Designing a minibinder against ribosomal protein bS6

The target was the bacterial small ribosomal subunit protein bS6.

Target sequence: MNYYENLLVLDSSLDEKALNDAVDRVKNVILKKGGEILKAENWGLNKLAYVLKKHKKGVYMLLVFKAPPATIADLEKFFKVLDPLIKFLIIKLTRKQIEAVENSIVEAENKKVEAEAESNKTETAPAVEEG

Starting binder: GEDEEEELDEILEARAEYLKLLKSGLSDEEAAIKLVKWMRARGFSPRVAAFAYIIMSVDDDDKELLEEVKEIFNEFYDDEDLEIRFSAVNQ

Backbone model:
């Protein structure tokens, strides 16, 4: 099992349902290979909003997952037929990056348990915004 | 106060440089190649450089350009523990 980050750049004209459906299809390729989704974030809501002043580029979705290395070839094949996908990036994580991801997941879970009623706020990085 | 804020600042710098390169009269190919080399020279990690390129690139319909950029990344960041893969899928 290797750890990966996969940035998906999807058509910005997609509504939320179509966006979620496309991301779910990507997740299913990973899950069918015995992988596990560790993190799924929409980067275009808050973190990248300032950088993406020209909106036509797309919606940026980050997946962090672990999976057998063979999964990457399956993803690349699937990406050729995923119509709303404009481009993608896959990076294999180093040991240091794996630790950072695992720590951020633990922090997000702790924060979610403590703040279970906070679904209506604008959020991009709920676990780490302390200032 | 976080490493993510530093990465966003680096991405913004890369975008500003790319726009400057395009305004100087470079073709998209020349600007993209020079940008990747510029990011390496500034000490951006391969991860941040790859994110910056993918996020800020304007029109990636040119598959030959994308393959050249991939080759530059592989040449500059050829580390056995680091694998970067990207492609335009607009077929």

All structures and binding effects here were computed, not measured, and may be mistaken.

Round 1. The binder took three changes: isoleucine 54 to valine, methionine 56 to leucine and lysine 63 to glutamate. Only Ile54, in helix 3, had steady contacts, with the target's Lys87 and Leu89. Together, the changes seemed favorable to predicted binding and were kept. Val54 retained Leu89, and the binder's Ile11 reached the target's Val51. A smaller side chain may have seated better.

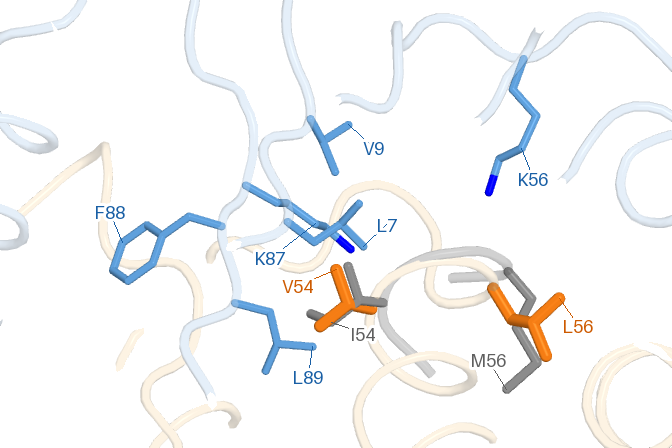
Isoleucine 54 to valine and methionine 56 to leucine near target Lys87 and Leu89, with old side chains gray, new ones orange and target residues blue. These views use one predicted model apiece and draw its polar contacts as dashes; a bond that most other predictions lack is treated as absent in the text.

Round 2. Next came arginine 47 to isoleucine, valine 54 to alanine, glutamate 83 to asparagine and valine 89 to phenylalanine. On the target, Arg47 had formed a salt bridge with Glu5, Val54 touched Leu89, Glu83 paired with Lys92, and Val89 met Leu85 and Ile86. Binding was expected to be far weaker than the working design's. No reliable pose emerged, perhaps because several anchors were disturbed together.

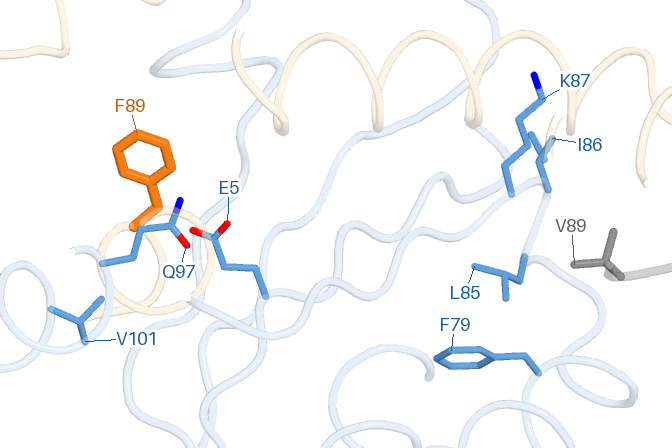
Valine 89 to phenylalanine, overlaid on the earlier pose, near target Phe79, Leu85 and Ile86.

Round 3. This round combined alanine 50 to isoleucine, aspartate 60 to isoleucine and arginine 85 to glutamate. Ala50 had touched the target's Leu89 and Asp60 grazed its Lys87, while Arg85, on the binder's strand, bridged to its Glu76. The variant was dropped, with much worse predicted binding. Its placement was uncertain, but glutamate facing Glu76 plausibly brought repulsion.

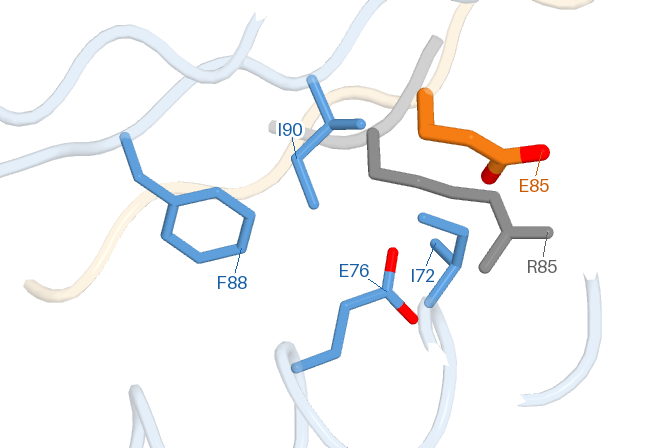
Arginine 85 to glutamate near target Ile72 and Glu76.

Round 4. The strand received arginine 85 to methionine, serine 87 to valine and alanine 88 to lysine. Arg85 and Ser87 had made backbone hydrogen bonds to the target's Ile90 and Phe88; Ala88 had no steady partner. Built from the working design, this was by far the weaker predicted binder. It found no convincing pose, possibly because strand pairing suffered.

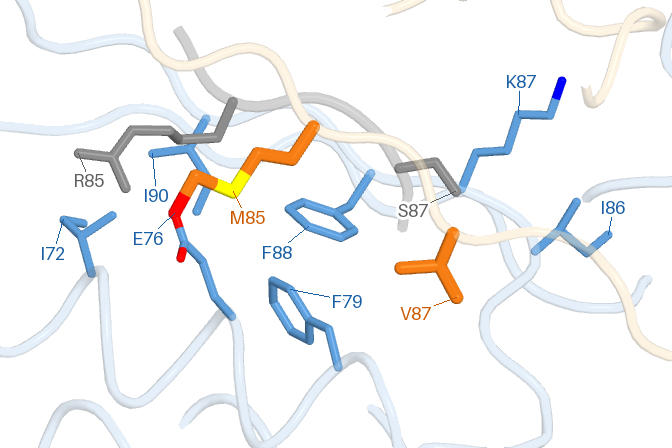
Arginine 85 to methionine and serine 87 to valine near target Glu76, Phe88 and Ile90.

Round 5. The only change was arginine 85 to phenylalanine, at a residue touching the target's Ile72, Glu76 and Ile90. For binding, it presumably left the variant far inferior to the working design. No dependable pose remained to explain why, though a wholly nonpolar ring may be a poor neighbor for Glu76.

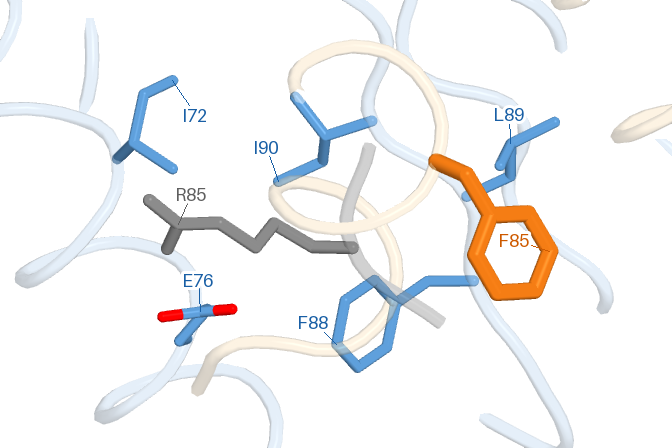
Arginine 85 to phenylalanine, overlaid on the earlier pose, near target Ile72 and Glu76.

Round 6. The changes were glutamate 7 to isoleucine, leucine 8 to tyrosine, lysine 70 to leucine and serine 87 to glycine. Leu8, in helix 1, had brushed the target's Lys47, Leu48 and Val51, and Ser87 paired with its Phe88; the others lacked steady contacts. The set appeared to favor predicted binding and was carried forward. The pose shifted: Ile7 grazed the target's Trp43, Tyr8 rested on its Leu48, and Gly87 kept the backbone bond. Better coverage of that hydrophobic patch may have outweighed contacts lost with the target's Tyr50 and Val51.

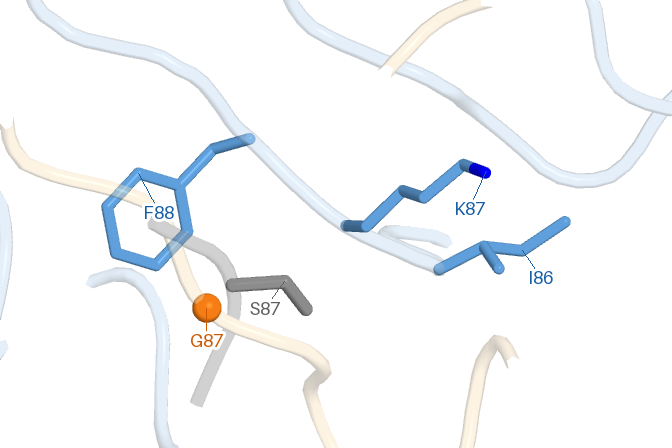
Serine 87 to glycine near target Lys87 and Phe88.

Round 7. Then came isoleucine 7 to tyrosine, valine 54 to glutamine and arginine 85 to glutamate. On the target, Ile7 had skimmed Trp43, Val54 lay against Lys87 and Leu89, and Arg85 bridged to Glu76. The variant was expected to bind much more weakly than the working design. It could not be placed reliably; burying a polar amide and confronting Glu76 with another acid were both plausible costs.

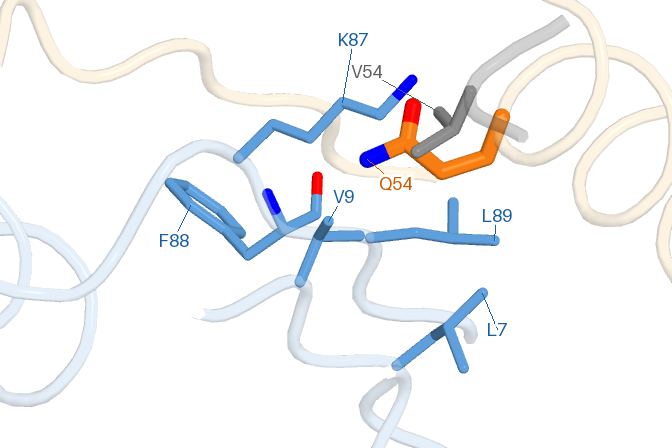
Valine 54 to glutamine near target Lys87 and Leu89.

Round 8. This round joined aspartate 3 to glutamate, isoleucine 55 to glutamine and serine 57 to tyrosine. Asp3 had sat near the target's like-charged Glu5, Ile55 against its Leu7, Leu48 and Tyr60, and Ser57 bonded to its Lys87. The variant was set aside, with worse predicted binding. Glu3 cleared Glu5, and Tyr57 traded Lys87 for the target's Leu52 and Ile86. Gln55 lost Leu7, suggesting that this pocket preferred a hydrophobic residue.

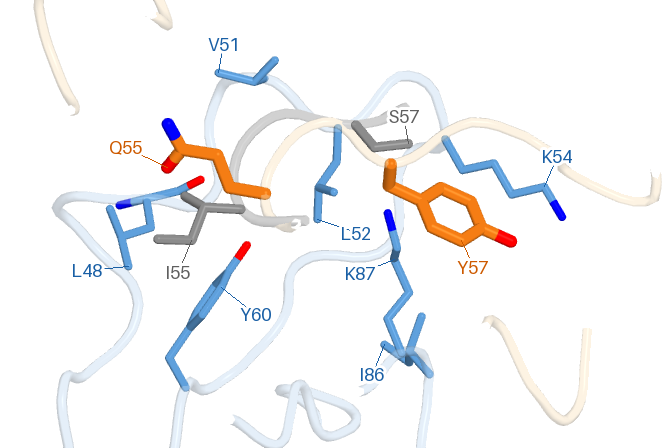
Isoleucine 55 to glutamine and serine 57 to tyrosine near target Leu48, Leu52 and Tyr60.

Round 9. The changes were leucine 56 to phenylalanine, tyrosine 77 to phenylalanine and glycine 87 to asparagine. Only Gly87 had a steady partner, the backbone of the target's Phe88. Against the working design, this was the weaker binder in the prediction. Phe56 reached the target's Val51, but Asn87 lost the backbone bond, probably loosening the strand pairing.

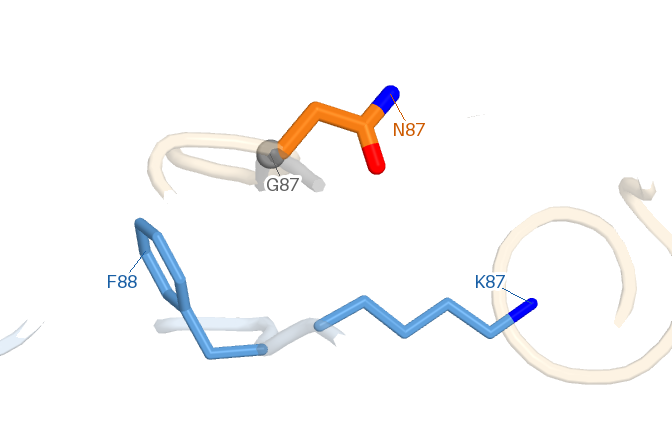
Glycine 87 to asparagine near target Lys87 and Phe88.

Round 10. Next were isoleucine 11 to leucine, glutamate 17 to alanine, serine 57 to aspartate and arginine 85 to tyrosine. On the target, Ile11 had touched Leu48, Glu17 nothing steadily, Ser57 Lys87, and Arg85 Ile72, Glu76 and Ile90. The changes presumably left binding on par with the working design, which stayed. Asp57 gained a salt bridge to the target's Lys87, while Tyr85 lost Glu76 but retained Ile72 and Ile90. One bridge may have offset the other, or tyrosine's hydroxyl may have made its ring tolerable.

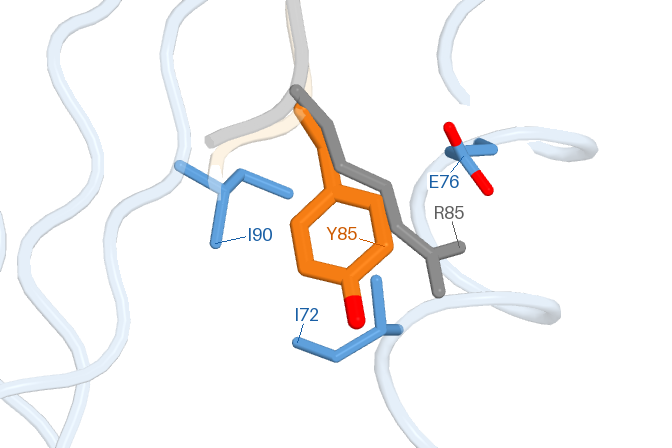
Arginine 85 to tyrosine near target Ile72, Glu76 and Ile90.

Round 11. The binder took valine 54 to alanine, glutamate 71 to lysine and valine 89 to leucine. Val54 had contacted the target's Lys87 and Leu89, Val89 its Leu85 and Ile86, and Glu71 nothing steadily. The combination seemed unfavorable to predicted binding. Leu89 of the binder reached the target's Phe79, but Ala54 lost Lys87 and may have underfilled its site.

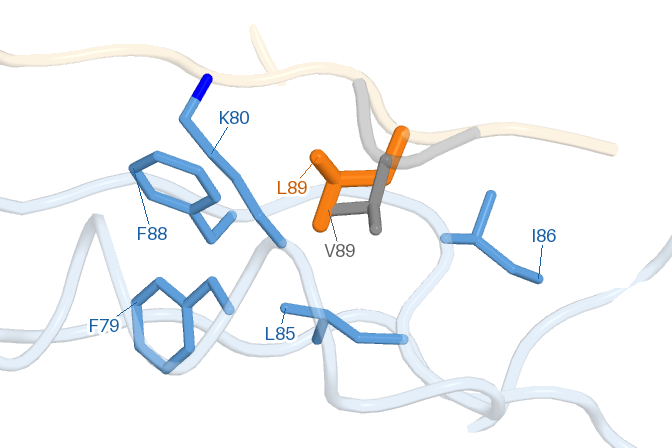
Valine 89 to leucine near target Phe79, Leu85 and Ile86.

Round 12. Here the change was leucine 22 to glutamine, at a helix 1 position without steady target contact. Binding was expected to match the working design's, and the change was not kept. Gln22 also stayed clear, which likely explained the tie, although other helix 1 residues picked up the target's Val51.

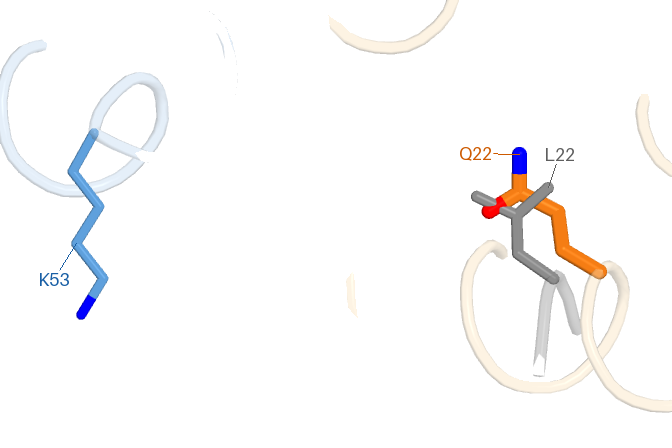
Leucine 22 to glutamine near target Lys53.

Round 13. This round combined tyrosine 8 to phenylalanine, valine 54 to isoleucine, leucine 56 to phenylalanine and glycine 87 to serine. On the target, Tyr8 had met Leu48, Val54 Lys87 and Leu89, Leu56 nothing steadily, and Gly87 Phe88. The variant was dropped, with poorer predicted binding. Those contacts survived and so explained little, though the binder's Ser57 lost its bond to the target's Lys87.

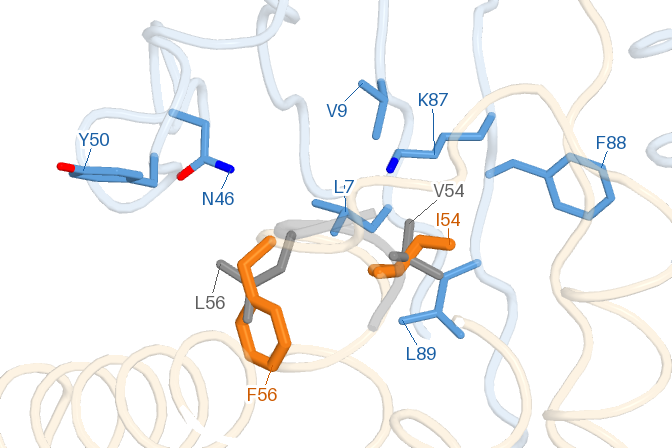
Valine 54 to isoleucine and leucine 56 to phenylalanine near target Tyr50, Lys87 and Leu89.

Round 14. The single change was serine 57 to valine, where the backbone had bonded to the target's Lys87. Made from the working design, this was the stronger predicted binder and replaced it. Val57 only grazed the target's His55, but the binder's Ile55 and Val58 gained backbone hydrogen bonds to Lys87. The benefit probably came from reshaping the end of helix 3.

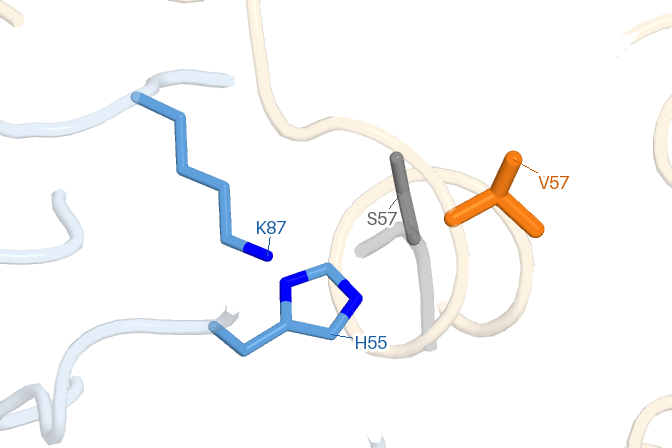
Serine 57 to valine near target His55 and Lys87.

Round 15. The changes were tyrosine 8 to glutamine, valine 58 to isoleucine and phenylalanine 86 to arginine. These residues had leaned on the target's Leu48, Lys87 and Leu89, respectively. Predicted binding was far inferior to the working design's. Ile58 kept only its backbone bond, and Gln8 and Arg86 lost steady contact, presumably because polar side chains suited those leucines poorly.

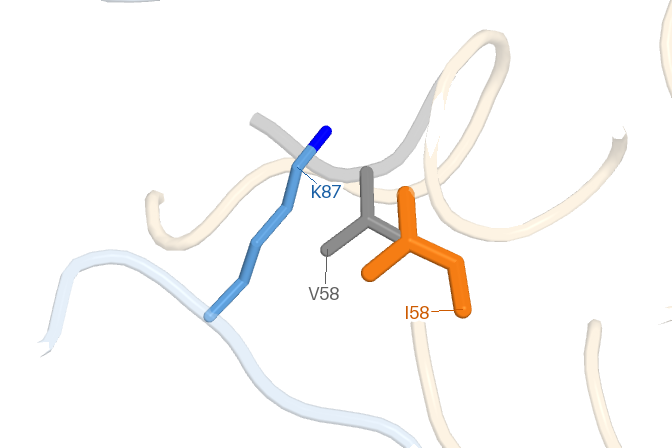
Valine 58 to isoleucine near target Lys87.

Round 16. This round brought leucine 12 to glutamate, phenylalanine 51 to leucine and leucine 82 to glutamine. Leu12 had touched the target's Leu48, Phe51 its Leu7, Trp43, Leu62, Leu89 and Ile91, and Leu82 nothing steadily. The set appeared strongly unfavorable to predicted binding. Gln82 gained a hydrogen bond to the target's Gln97, but Glu12 only skimmed Leu48 and Leu51 retained just Leu89. Leucine was probably too small for that broad pocket.

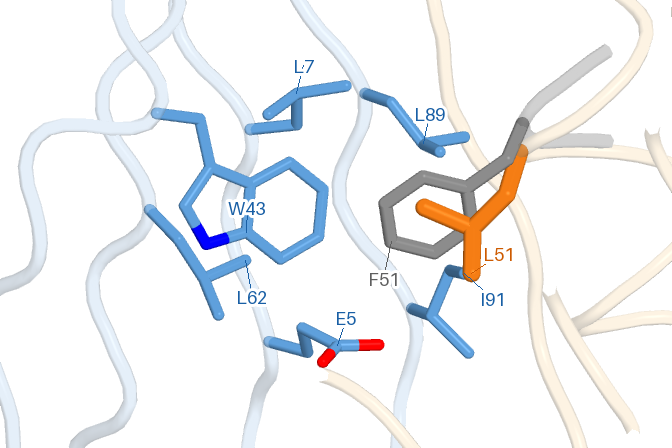
Phenylalanine 51 to leucine near target Leu7, Trp43, Leu62, Leu89 and Ile91.

The best design came from round 14 and carried the changes of rounds 1, 6 and 14. It had a confidently modelled interface and was predicted to bind far better than the start.

Final binder: GEDEEEIYDEILEARAEYLKLLKSGLSDEEAAIKLVKWMRARGFSPRVAAFAYVILVVDDDDEELLEEVLEIFNEFYDDEDLEIRFGAVNQ

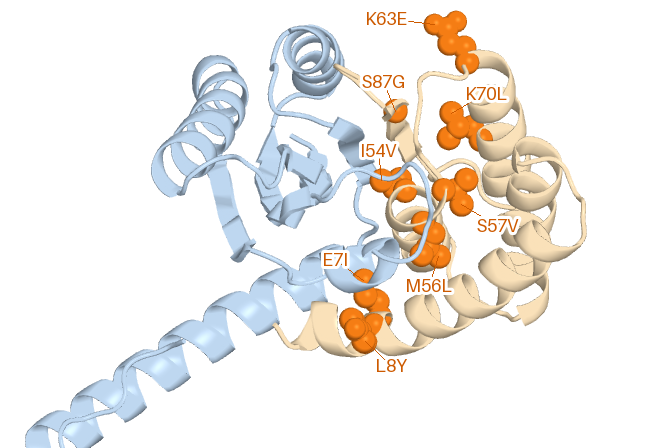
The final complex, with the target pale blue, the binder pale orange and side chains that differ from the start as orange spheres.

Since most changes came in groups, individual preferences remained inferences. The predictions favored a hydrophobic helix 3, with aromatic Phe51 over the target's sheet, compact Val54 against its Leu89 and Ile55 beside its Leu48 and Tyr60. Valine at binder position 57 helped, apparently by letting neighboring backbone groups hold the target's Lys87. In helix 1, they favored Ile7 against the target's Trp43, with Tyr8 and Leu12 covering its Leu48.

They also favored backbone pairing through binder positions 83, 85, 87 and 89, with glycine at 87 and Phe86 against the target's Leu89. The binder's Arg47 and Arg85 complemented the target's Glu5 and Glu76, although Tyr85 was tolerated in one combination. The predictions argued against polar residues on the hydrophobic patches, a smaller side chain at binder position 51, added bulk at 87, and glutamate or phenylalanine at 85.